User: What is the target here, and what is the starting binder?

Model: The target is phosphoglycolate phosphatase from Hyphomicrobiales, an enzyme that removes the phosphate from 2-phosphoglycolate. The sequence shown may be one domain of it. The binder is a 63-residue miniprotein. Nothing has been tested at the bench: the structures and the effects on binding are all model predictions.

User: These are the two chains, each numbered from its first residue.
Target sequence: MPAPLAIFDLDGTLIDTAPDLIASLNHAIAPVGLAPYGVEDTKTLVGRGVRVMIERAFEHRDRSLDEDTFDACFERFSEHYRAGIPGESRPYPGIVAALDRLKSAGFDLAVCTNKRESFTMPLLDALDLTGYFTTITGGDTFVFRKPDPRHVLETIARASGDVANAVMVGDSSNDIDAGKGAGAATIAVTFGYADRPVTDMAADRMISHFDELTPDLARAVIARQ
Starting binder: VYYDSDEDQREYVRRARAFYEEELRSTGDPDAAARAVIERFFGPEYVDRLSPEFVLFWFERNS

In silico complex, binder last:
């Protein structure tokens, strides 16, 4: 039987990236005259990738967005974000200890994020987290991405895992919907960038701190599905 | 294929729902209609990896 697999979202789950994402968004939109956003806007902007973030930024200001303007914003965002990694981004409390506990208990670990690989890999490297994960899939790894369950299914396949022995850990309906659609167990964290009340996501379990993510909890959640 | 924007996602799901309804009318079998949606919109390799129940959940979440 394959090792049990724990799969993590990045933004709002592993790492608090909102300050850096908002700063890079503001850098990207300033030349086109959009008023800046604050971290309080994170939940309406973050979770579906940079294209959606930029589209929402224009939409929230009632501004139309053509493809040339989008391309310019995307380029400015990407250059600023990459140059600033790791910036103010920091792992959430307890995550390193949780990853250590899971690995010691025989879990394989993976990342399944809508963040582009070119942002994901340098960030994980800079925070010394890359070595935990046997598989890392980004928003551009496949032609599909969360909440499409295929993103989770193909992440599991790359990890040589079994969906019946996997748990998806995330902070938004994108994560929970993708995990449930794949047939994996689901854990929602309460401290991230939830797009709706976490109690409404129908995750198999909720946690409010990574100290709660023990191998016994993960196994129990996997077994109940 | 999954779309990059909220609007593109809604349009993709609308097309899939219309296809589902046509297949359901033709066959009278909700599970067969859902499997046809999986094959057409997700790919034939996912017919045995995604469930008919997922399709209805997906429609509901994107309505």
């Amino acid at each position: 039987m394959p090792a049990p697999l724990a799969i993590f979202d990045l933004d709002g789950t592993l790492i608090d990236t909102a300050p850096d994402l908002i700063a890079s968004l503001n850098h990207a939109i300033a030349p086109v005259g959009l008023a800046p956003y604050g971290v309080e806007d994170t939940k309406t902007l973050v979770g579906r990738g940079v294209r959606v973030m930029i589209e929402r930024a224009f939409e929230h200001r009632d501004r139309s967005l053509d493809e040339d303007t989008f391309d310019a914003c995307f380029e400015r965002f990407s250059e600023h974000y990459r140059a600033g990694i790791p910036g103010e981004s920091r792992p959430y409390p307890g995550i390193v200890a949780a990853l250590d506990r899971l690995k010691s208990a025989g879990f394989d670990l993976a990342v399944c994020t809508n963040k582009r690989e070119s942002f994901t890999m340098p960030l994980l490297d800079a925070l010394d987290l890359t070595g935990y994960f046997t598989t890392i899939t980004g928003g551009d790894t496949f032609v599909f991405r969360k909440p499409d369950p295929r993103h989770v299914l193909e992440t599991i396949a790359r990890a040589s895992g079994d969906v019946a022995n996997a748990v998806m850990v995330g902070d938004s309906s994108n994560d929970i919907d993708a995990g449930k659609g794949a047939g994996a167990a689901t854990i929602a964290v309460t401290f991230g960038y939830a797009d709706r009340p976490v109690t409404d996501m129908a995750a198999d379990r909720m946690i409010s701190h990574f100290d709660e993510l023990t191998p016994d909890l993960a196994r129990a959640v996997i077994a109940r599905q | 294929v999954y779309y990059d924007s909220d609007e593109d996602q809604r349009e993709y799901v609308r097309r899939a729902r219309a296809f589902y309804e046509e297949e359901l009318r033709s066959t009278g079998d909700p599970d067969a209609a859902a499997r046809a949606v999986i094959e057409r919109f997700f790919g034939p390799e996912y017919v045995d990896r995604l469930s008919p129940e997922f399709v209805l959940f997906w429609f509901e979440r994107n309505s």

Model: The site mixes charge with greasy patches. On the target, Arg51, Arg56, Arg145, Arg150, Lys180 and Arg196 are basic, while Glu55, Glu59, Glu154 and Asp177 are acidic. Between them lie Phe70, Phe74, Pro147, Pro149 and Leu153. Each variant below is compared with the parent, meaning the best design so far.

User: Start with Val1Trp + Phe42Asp. In the parent, Val1 only grazes target Val143 and Arg150. Phe42 packs against Asp148 and Arg150, and its backbone hydrogen-bonds to Arg150. Does this pair make the binder stickier to the target?

Model: No, it is predicted to be far less sticky, so the parent stays. The model finds no placement it trusts for either new residue. Losing Phe42's aromatic bulk is a plausible cause, but the edits come together and neither can be blamed alone.

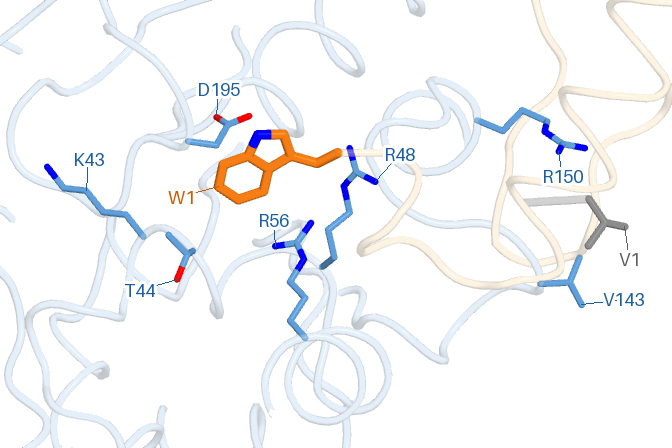
Val1Trp on the binder, laid onto the earlier design's pose, with the old side chain gray, the new one orange and target residues including Arg48, Val143 and Arg150 blue. Here and below, any dashes link polar atoms that lie close in one sampled model; some don't hold up in repeat predictions, and the text doesn't count them.

User: Next, Glu7Ala + Tyr12Arg. Both old residues sit on the binder's first helix without a steady target contact. Is this variant likely to make the binder stickier toward the target?

Model: Yes, likely stickier, and it becomes the new parent. Ala7 still touches nothing, while Arg12 comes near target Arg150, a pairing of like charges. That contact doesn't explain the predicted gain, and the two edits aren't separated.

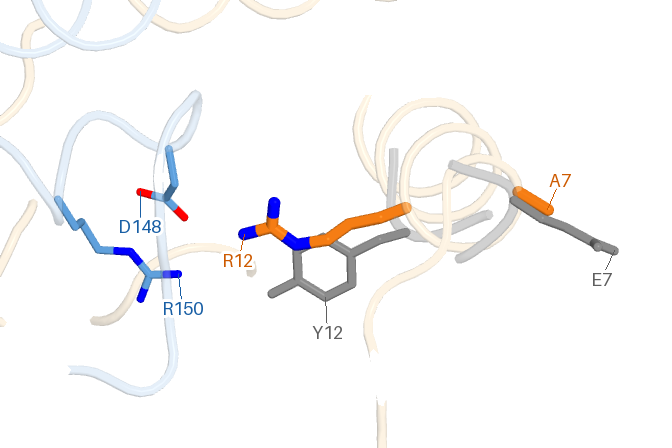
Tyr12Arg and Glu7Ala on the binder, with target residues Asp148 and Arg150.

User: Now Glu39Ala + Phe57Ile. Glu39 has no steady contact; Phe57, on the last helix, packs on target Asp177 and Lys180. Tell me if this compromises binding.

Model: Yes, binding is predicted to be badly compromised, and the parent is kept. Ile57 still packs on Asp177 but loses Lys180, perhaps because it is smaller than phenylalanine. Elsewhere the model adds contacts, including a backbone-to-backbone hydrogen bond between Ser51 and target Gly181, so the contacts don't account for so large a drop.

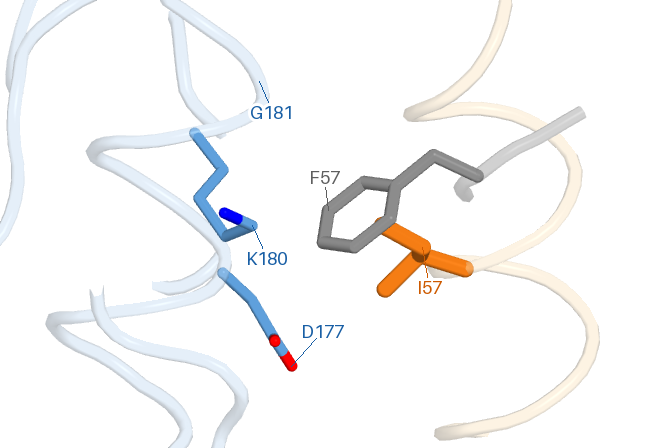
Phe57Ile on the binder, with target residues Asp177, Lys180 and Gly181.

User: Then Arg12Lys + Phe54Tyr. Arg12 is the residue near target Arg150, and Phe54, on the last helix, packs on Pro149 and Gly181. Does this make the binder stickier?

Model: No, it is predicted to be about equally sticky, so the parent stands. Lys12 keeps the positive charge near Arg150, and Tyr54 keeps an aromatic ring on Pro149 and Gly181. That likeness probably explains the small effect, although Phe57 loses its packing on Lys180.

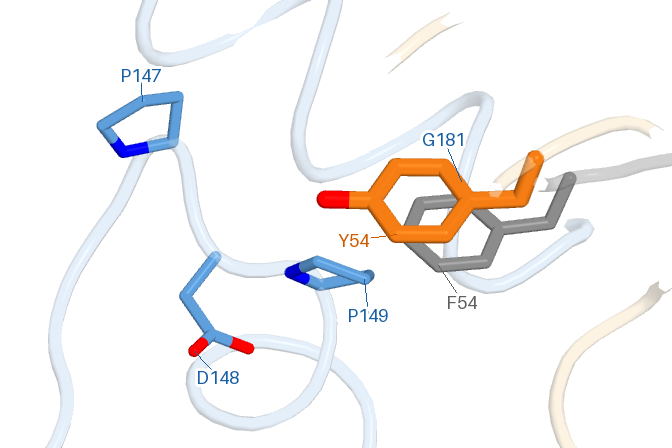
Phe54Tyr on the binder, with target residues Pro147, Asp148, Pro149 and Gly181.

User: Tyr46Asp + Arg49Glu + Arg61Tyr is a bigger change. Tyr46 packs on target Arg150 and Leu153 and hydrogen-bonds to Glu154. Arg49 forms a salt bridge with Glu154. Arg61 packs on and salt-bridges Asp177, with Arg196 close by. Is the binder likely to be stickier?

Model: No, likely far less sticky; the parent is unchanged. No reliable placement emerges for the three new residues. A reasonable inference is charge: two new acids would face Glu154, and the positive partner of Asp177 is gone. The shares of the three edits can't be told apart.

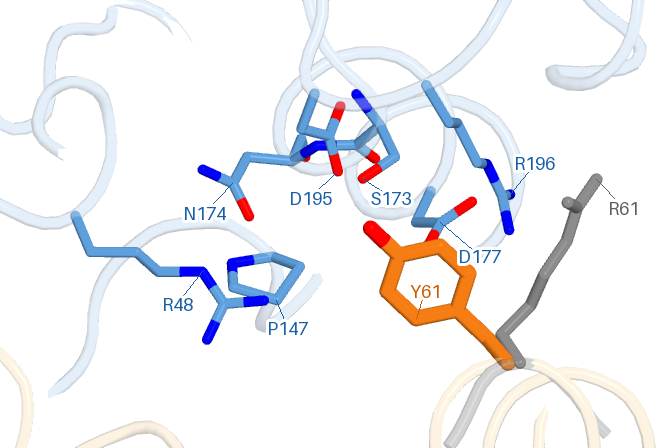
Arg61Tyr on the binder, laid onto the earlier design's pose, with target residues including Asp177, Asp195 and Arg196.

User: Consider Phe57Ile + Arg61Asp. Phe57 again starts on Asp177 and Lys180, and Arg61 on Asp177, near Arg196. Tell me if this pair compromises binding.

Model: Yes, the model expects a large loss, and the parent remains. Asp61 gains a salt bridge with Arg196 but now sits beside Asp177, acid against acid, which may be part of the cost. Ile57 only brushes Lys180. Tyr3 picks up contacts with target Arg116, evidently not enough to compensate.

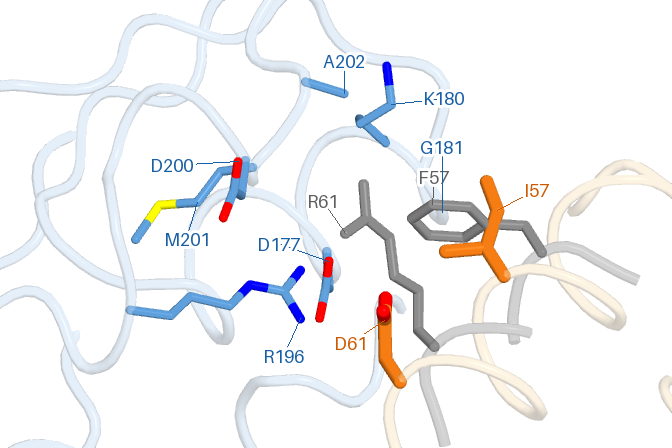
Arg61Asp and Phe57Ile on the binder, with target residues including Asp177, Lys180 and Arg196.

User: What about Ser5Lys + Phe41Ser? Ser5 lightly touches target Glu55, and Phe41 lightly touches Arg150. Does the variant stick better?

Model: No, it is predicted to be far less sticky, so the parent holds. Neither new residue gets a trustworthy placement. Lysine has the opposite charge to Glu55, so simple charge matching would not foretell this, and the slight starting contacts don't explain it.

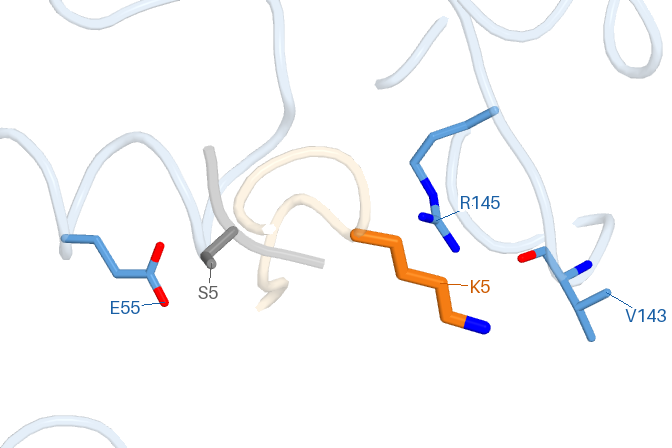
Ser5Lys on the binder, laid onto the earlier design's pose, with target residues Glu55, Val143 and Arg145.

User: Glu23Ala + Leu50Met + Phe57Ile comes next. Glu23 has no steady contact, Leu50 packs on target Pro149 and Leu153, and Phe57 packs on Asp177 and Lys180. Is this likely to be stickier?

Model: Yes, likely stickier, and this variant becomes the parent. Met50 keeps Pro149 but not Leu153, and Ile57 keeps only Asp177. Meanwhile, Asp6 gains a backbone hydrogen bond to Glu55, and Ser51 gains packing and a backbone-to-backbone hydrogen bond at Gly181. Those gains may help, but the Ser51 bond also appears with Glu39Ala + Phe57Ile, which fares badly. Phe57Ile therefore seems to depend on its company.

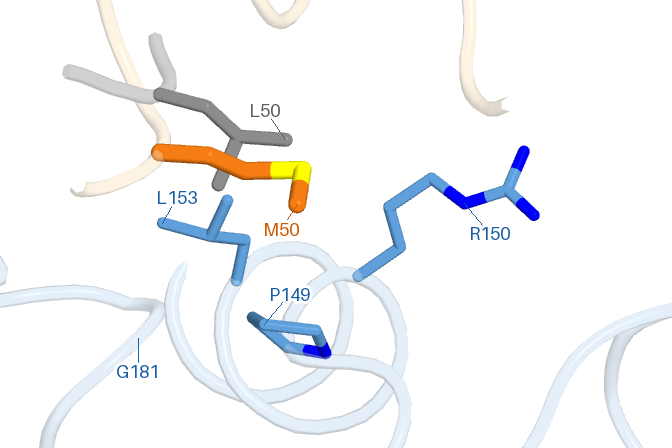
Leu50Met on the binder, with target residues Pro149, Arg150, Leu153 and Gly181.

User: From that parent, take Phe42Ile + Phe54Tyr. Phe42 has its usual contacts with Asp148 and Arg150, and Phe54 now packs on target Pro147, Pro149, Asp177 and Gly181. Tell me if binding is compromised.

Model: Yes, heavily, by prediction; the parent stays. Ile42 keeps Arg150 but loses Asp148, and Tyr54 is left with Asp148 and Pro149. Tyr2 also loses Phe70 and Phe74. Since Phe54Tyr is nearly neutral alongside Arg12Lys, losing the aromatic ring at 42 is a suspect, though the different parent prevents a clean comparison.

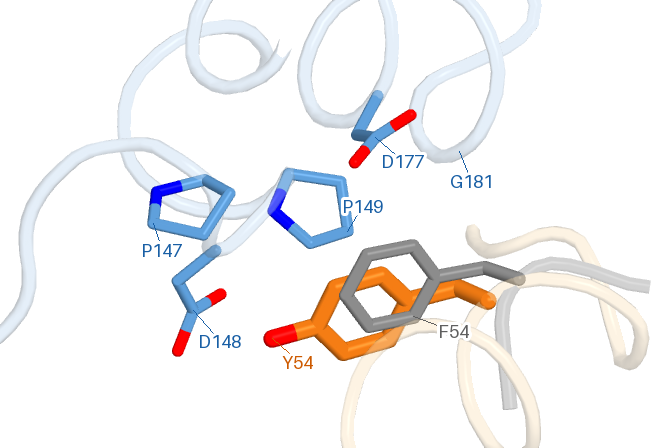
Phe54Tyr on the binder, with target residues Pro147, Asp148, Pro149, Asp177 and Gly181.

User: Try Tyr2Phe + Phe54Ala. Tyr2, in the binder's opening loop, packs on target Arg51, Phe70 and Phe74, and Phe54 sits on the proline patch as before. Does this make the binder stickier?

Model: No, it is predicted to be much less sticky, and the parent is kept. Phe2 merely grazes Arg145, and Ala54 reaches only Gly181. Alanine is probably too small to cover the prolines, but the loss at position 2 happens at the same time.

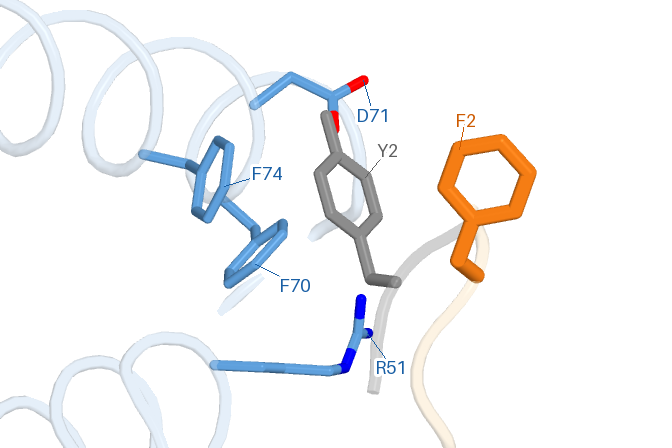
Tyr2Phe on the binder, with target residues Arg51, Phe70, Asp71 and Phe74.

User: Phe54Leu + Asn62Ser keeps a greasy residue at 54. Phe54 has the same four contacts, and Asn62 hydrogen-bonds to target Arg48. Is the variant likely to be stickier?

Model: No, likely far less sticky, so the parent remains. The model offers no dependable position for either new side chain. Leucine is greasy but not aromatic, which may matter at this patch; the change at 62 clouds that reading.

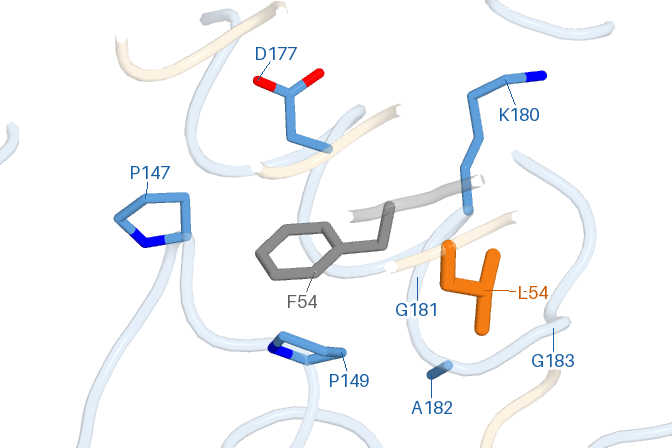
Phe54Leu on the binder, with target residues including Pro147, Pro149, Asp177 and Gly181.

User: Now Tyr2Ala + Phe41Leu + Ser51Phe. Tyr2 packs on Arg51, Phe70 and Phe74, Phe41 grazes Arg150, and Ser51 has its packing and backbone bond at Gly181. Tell me if this compromises binding.

Model: Yes, a large loss is predicted, and the parent is unchanged. Ala2 just grazes Arg145, Leu41 touches nothing steadily, and Phe51 keeps the backbone bond while packing on Gly183 instead. Losing the ring at position 2 likely contributes, but three edits share the result.

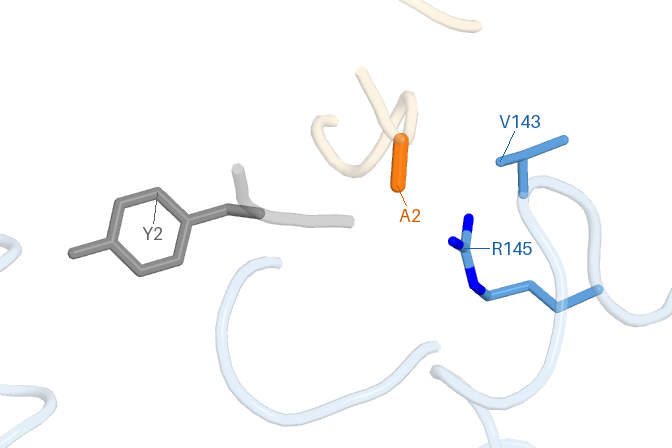
Tyr2Ala on the binder, the old binder laid onto the new pose, with target residues Val143 and Arg145.

User: Tyr2Phe + Tyr3Ser + Asp6Lys reworks the same end. Tyr2 is as before. Tyr3 packs on target Gly49, Arg116, Gly139, Asp140 and Arg145, and its side chain hydrogen-bonds to Arg116's backbone. Asp6 packs on Val52, salt-bridges Arg56 and has its backbone bond to Glu55. Does this bind more tightly?

Model: No, the prediction is far weaker binding, and the parent holds. Phe2 barely meets Arg51 and Arg145, Ser3 has no steady contact, and Lys6 swaps the Arg56 salt bridge for one with Glu59. Serine is likely too small to replace Tyr3's broad packing, but the edits can't be ranked.

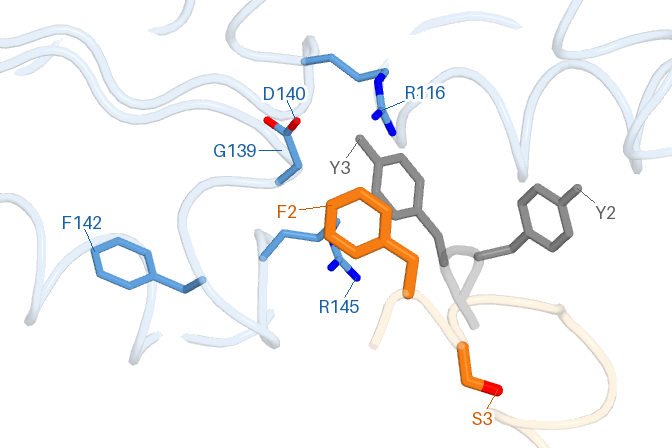
Tyr3Ser and Tyr2Phe on the binder, the old binder laid onto the new pose, with target residues including Arg116, Asp140 and Arg145.

User: Next, Phe42Tyr + Arg49Ala. Phe42 has its packing and backbone bond, and Arg49 its salt bridge with target Glu154. Is the binder likely to be stickier?

Model: No, likely far less sticky; the parent stays. Tyr42 still packs on Asp148 and Arg150 but without the backbone hydrogen bond, while Ala49 rests on Leu153. The lost charge pairing with Glu154 is a likely factor. Tyr2 also loses Phe70 and Phe74, so the cause isn't isolated.

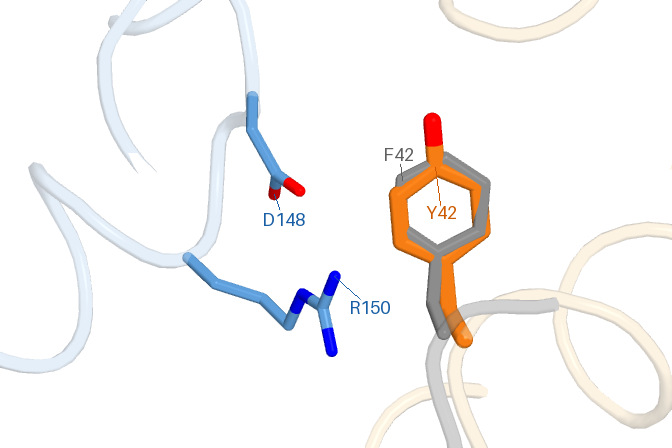
Phe42Tyr on the binder, with target residues Asp148 and Arg150.

User: Finally, Asp6Glu + Gln9Glu. Asp6 has its contacts with Val52, Glu55 and Arg56, and Gln9 has no steady contact. Tell me if this compromises binding.

Model: It doesn't; it is predicted to strengthen binding, and the variant becomes the parent. Glu6 keeps every contact Asp6 had, including the Arg56 salt bridge, though it also comes near Glu59, a like charge. Glu9 still touches nothing steadily. Keeping the acid fits the retained contacts, but they don't show where the gain comes from.

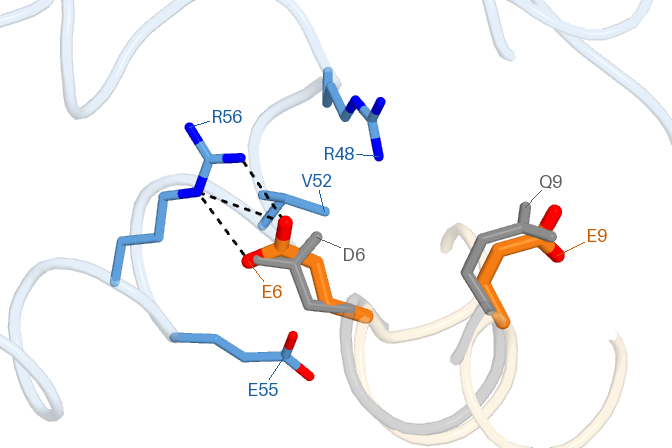
Asp6Glu and Gln9Glu on the binder, with target residues Arg48, Val52, Glu55 and Arg56.

User: So which design is best overall?

Model: That last variant, which is predicted to bind far better than the starting design. It carries Asp6Glu, Glu7Ala, Gln9Glu, Tyr12Arg, Glu23Ala, Leu50Met and Phe57Ile.
Best design: VYYDSEADERERVRRARAFYEEALRSTGDPDAAARAVIERFFGPEYVDRMSPEFVLIWFERNS

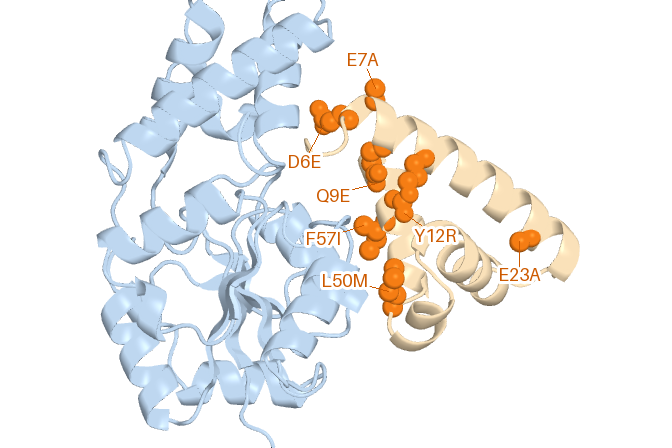
The whole final complex, with the target pale blue, the binder pale orange and the side chains that differ from the start shown as orange spheres.

User: What does this target want from a binder?

Model: The predictions favor aromatic residues at four binder positions: Tyr2 against Phe70, Asp71 and Phe74; Tyr3 in the pocket around Arg116 and Arg145; Phe42 on Asp148 and Arg150; and Phe54 on Pro147 and Pro149. Every variant changing 2, 3 or 42 fares far worse, even with phenylalanine at 2 or tyrosine at 42, though always with other edits. At 54, tyrosine is tolerated once and fails once, while alanine and leucine appear only in losing variants.

Charge should oppose the target's. An acid at 6 suits Arg56, arginine at 49 suits Glu154, and arginine at 61 suits Asp177. Tyr46 also seems worth keeping for Arg150, Leu153 and Glu154. Avoid acids facing Glu154 or Asp177, and small residues where an aromatic ring covers the surface.

Other positions are less settled. Isoleucine at 57 appears in two losing variants and one winning one, so it needs testing in context. Methionine at 50 and arginine at 12 belong to the best design, but neither is isolated. Because most edits arrive together, single changes at these positions would teach the most.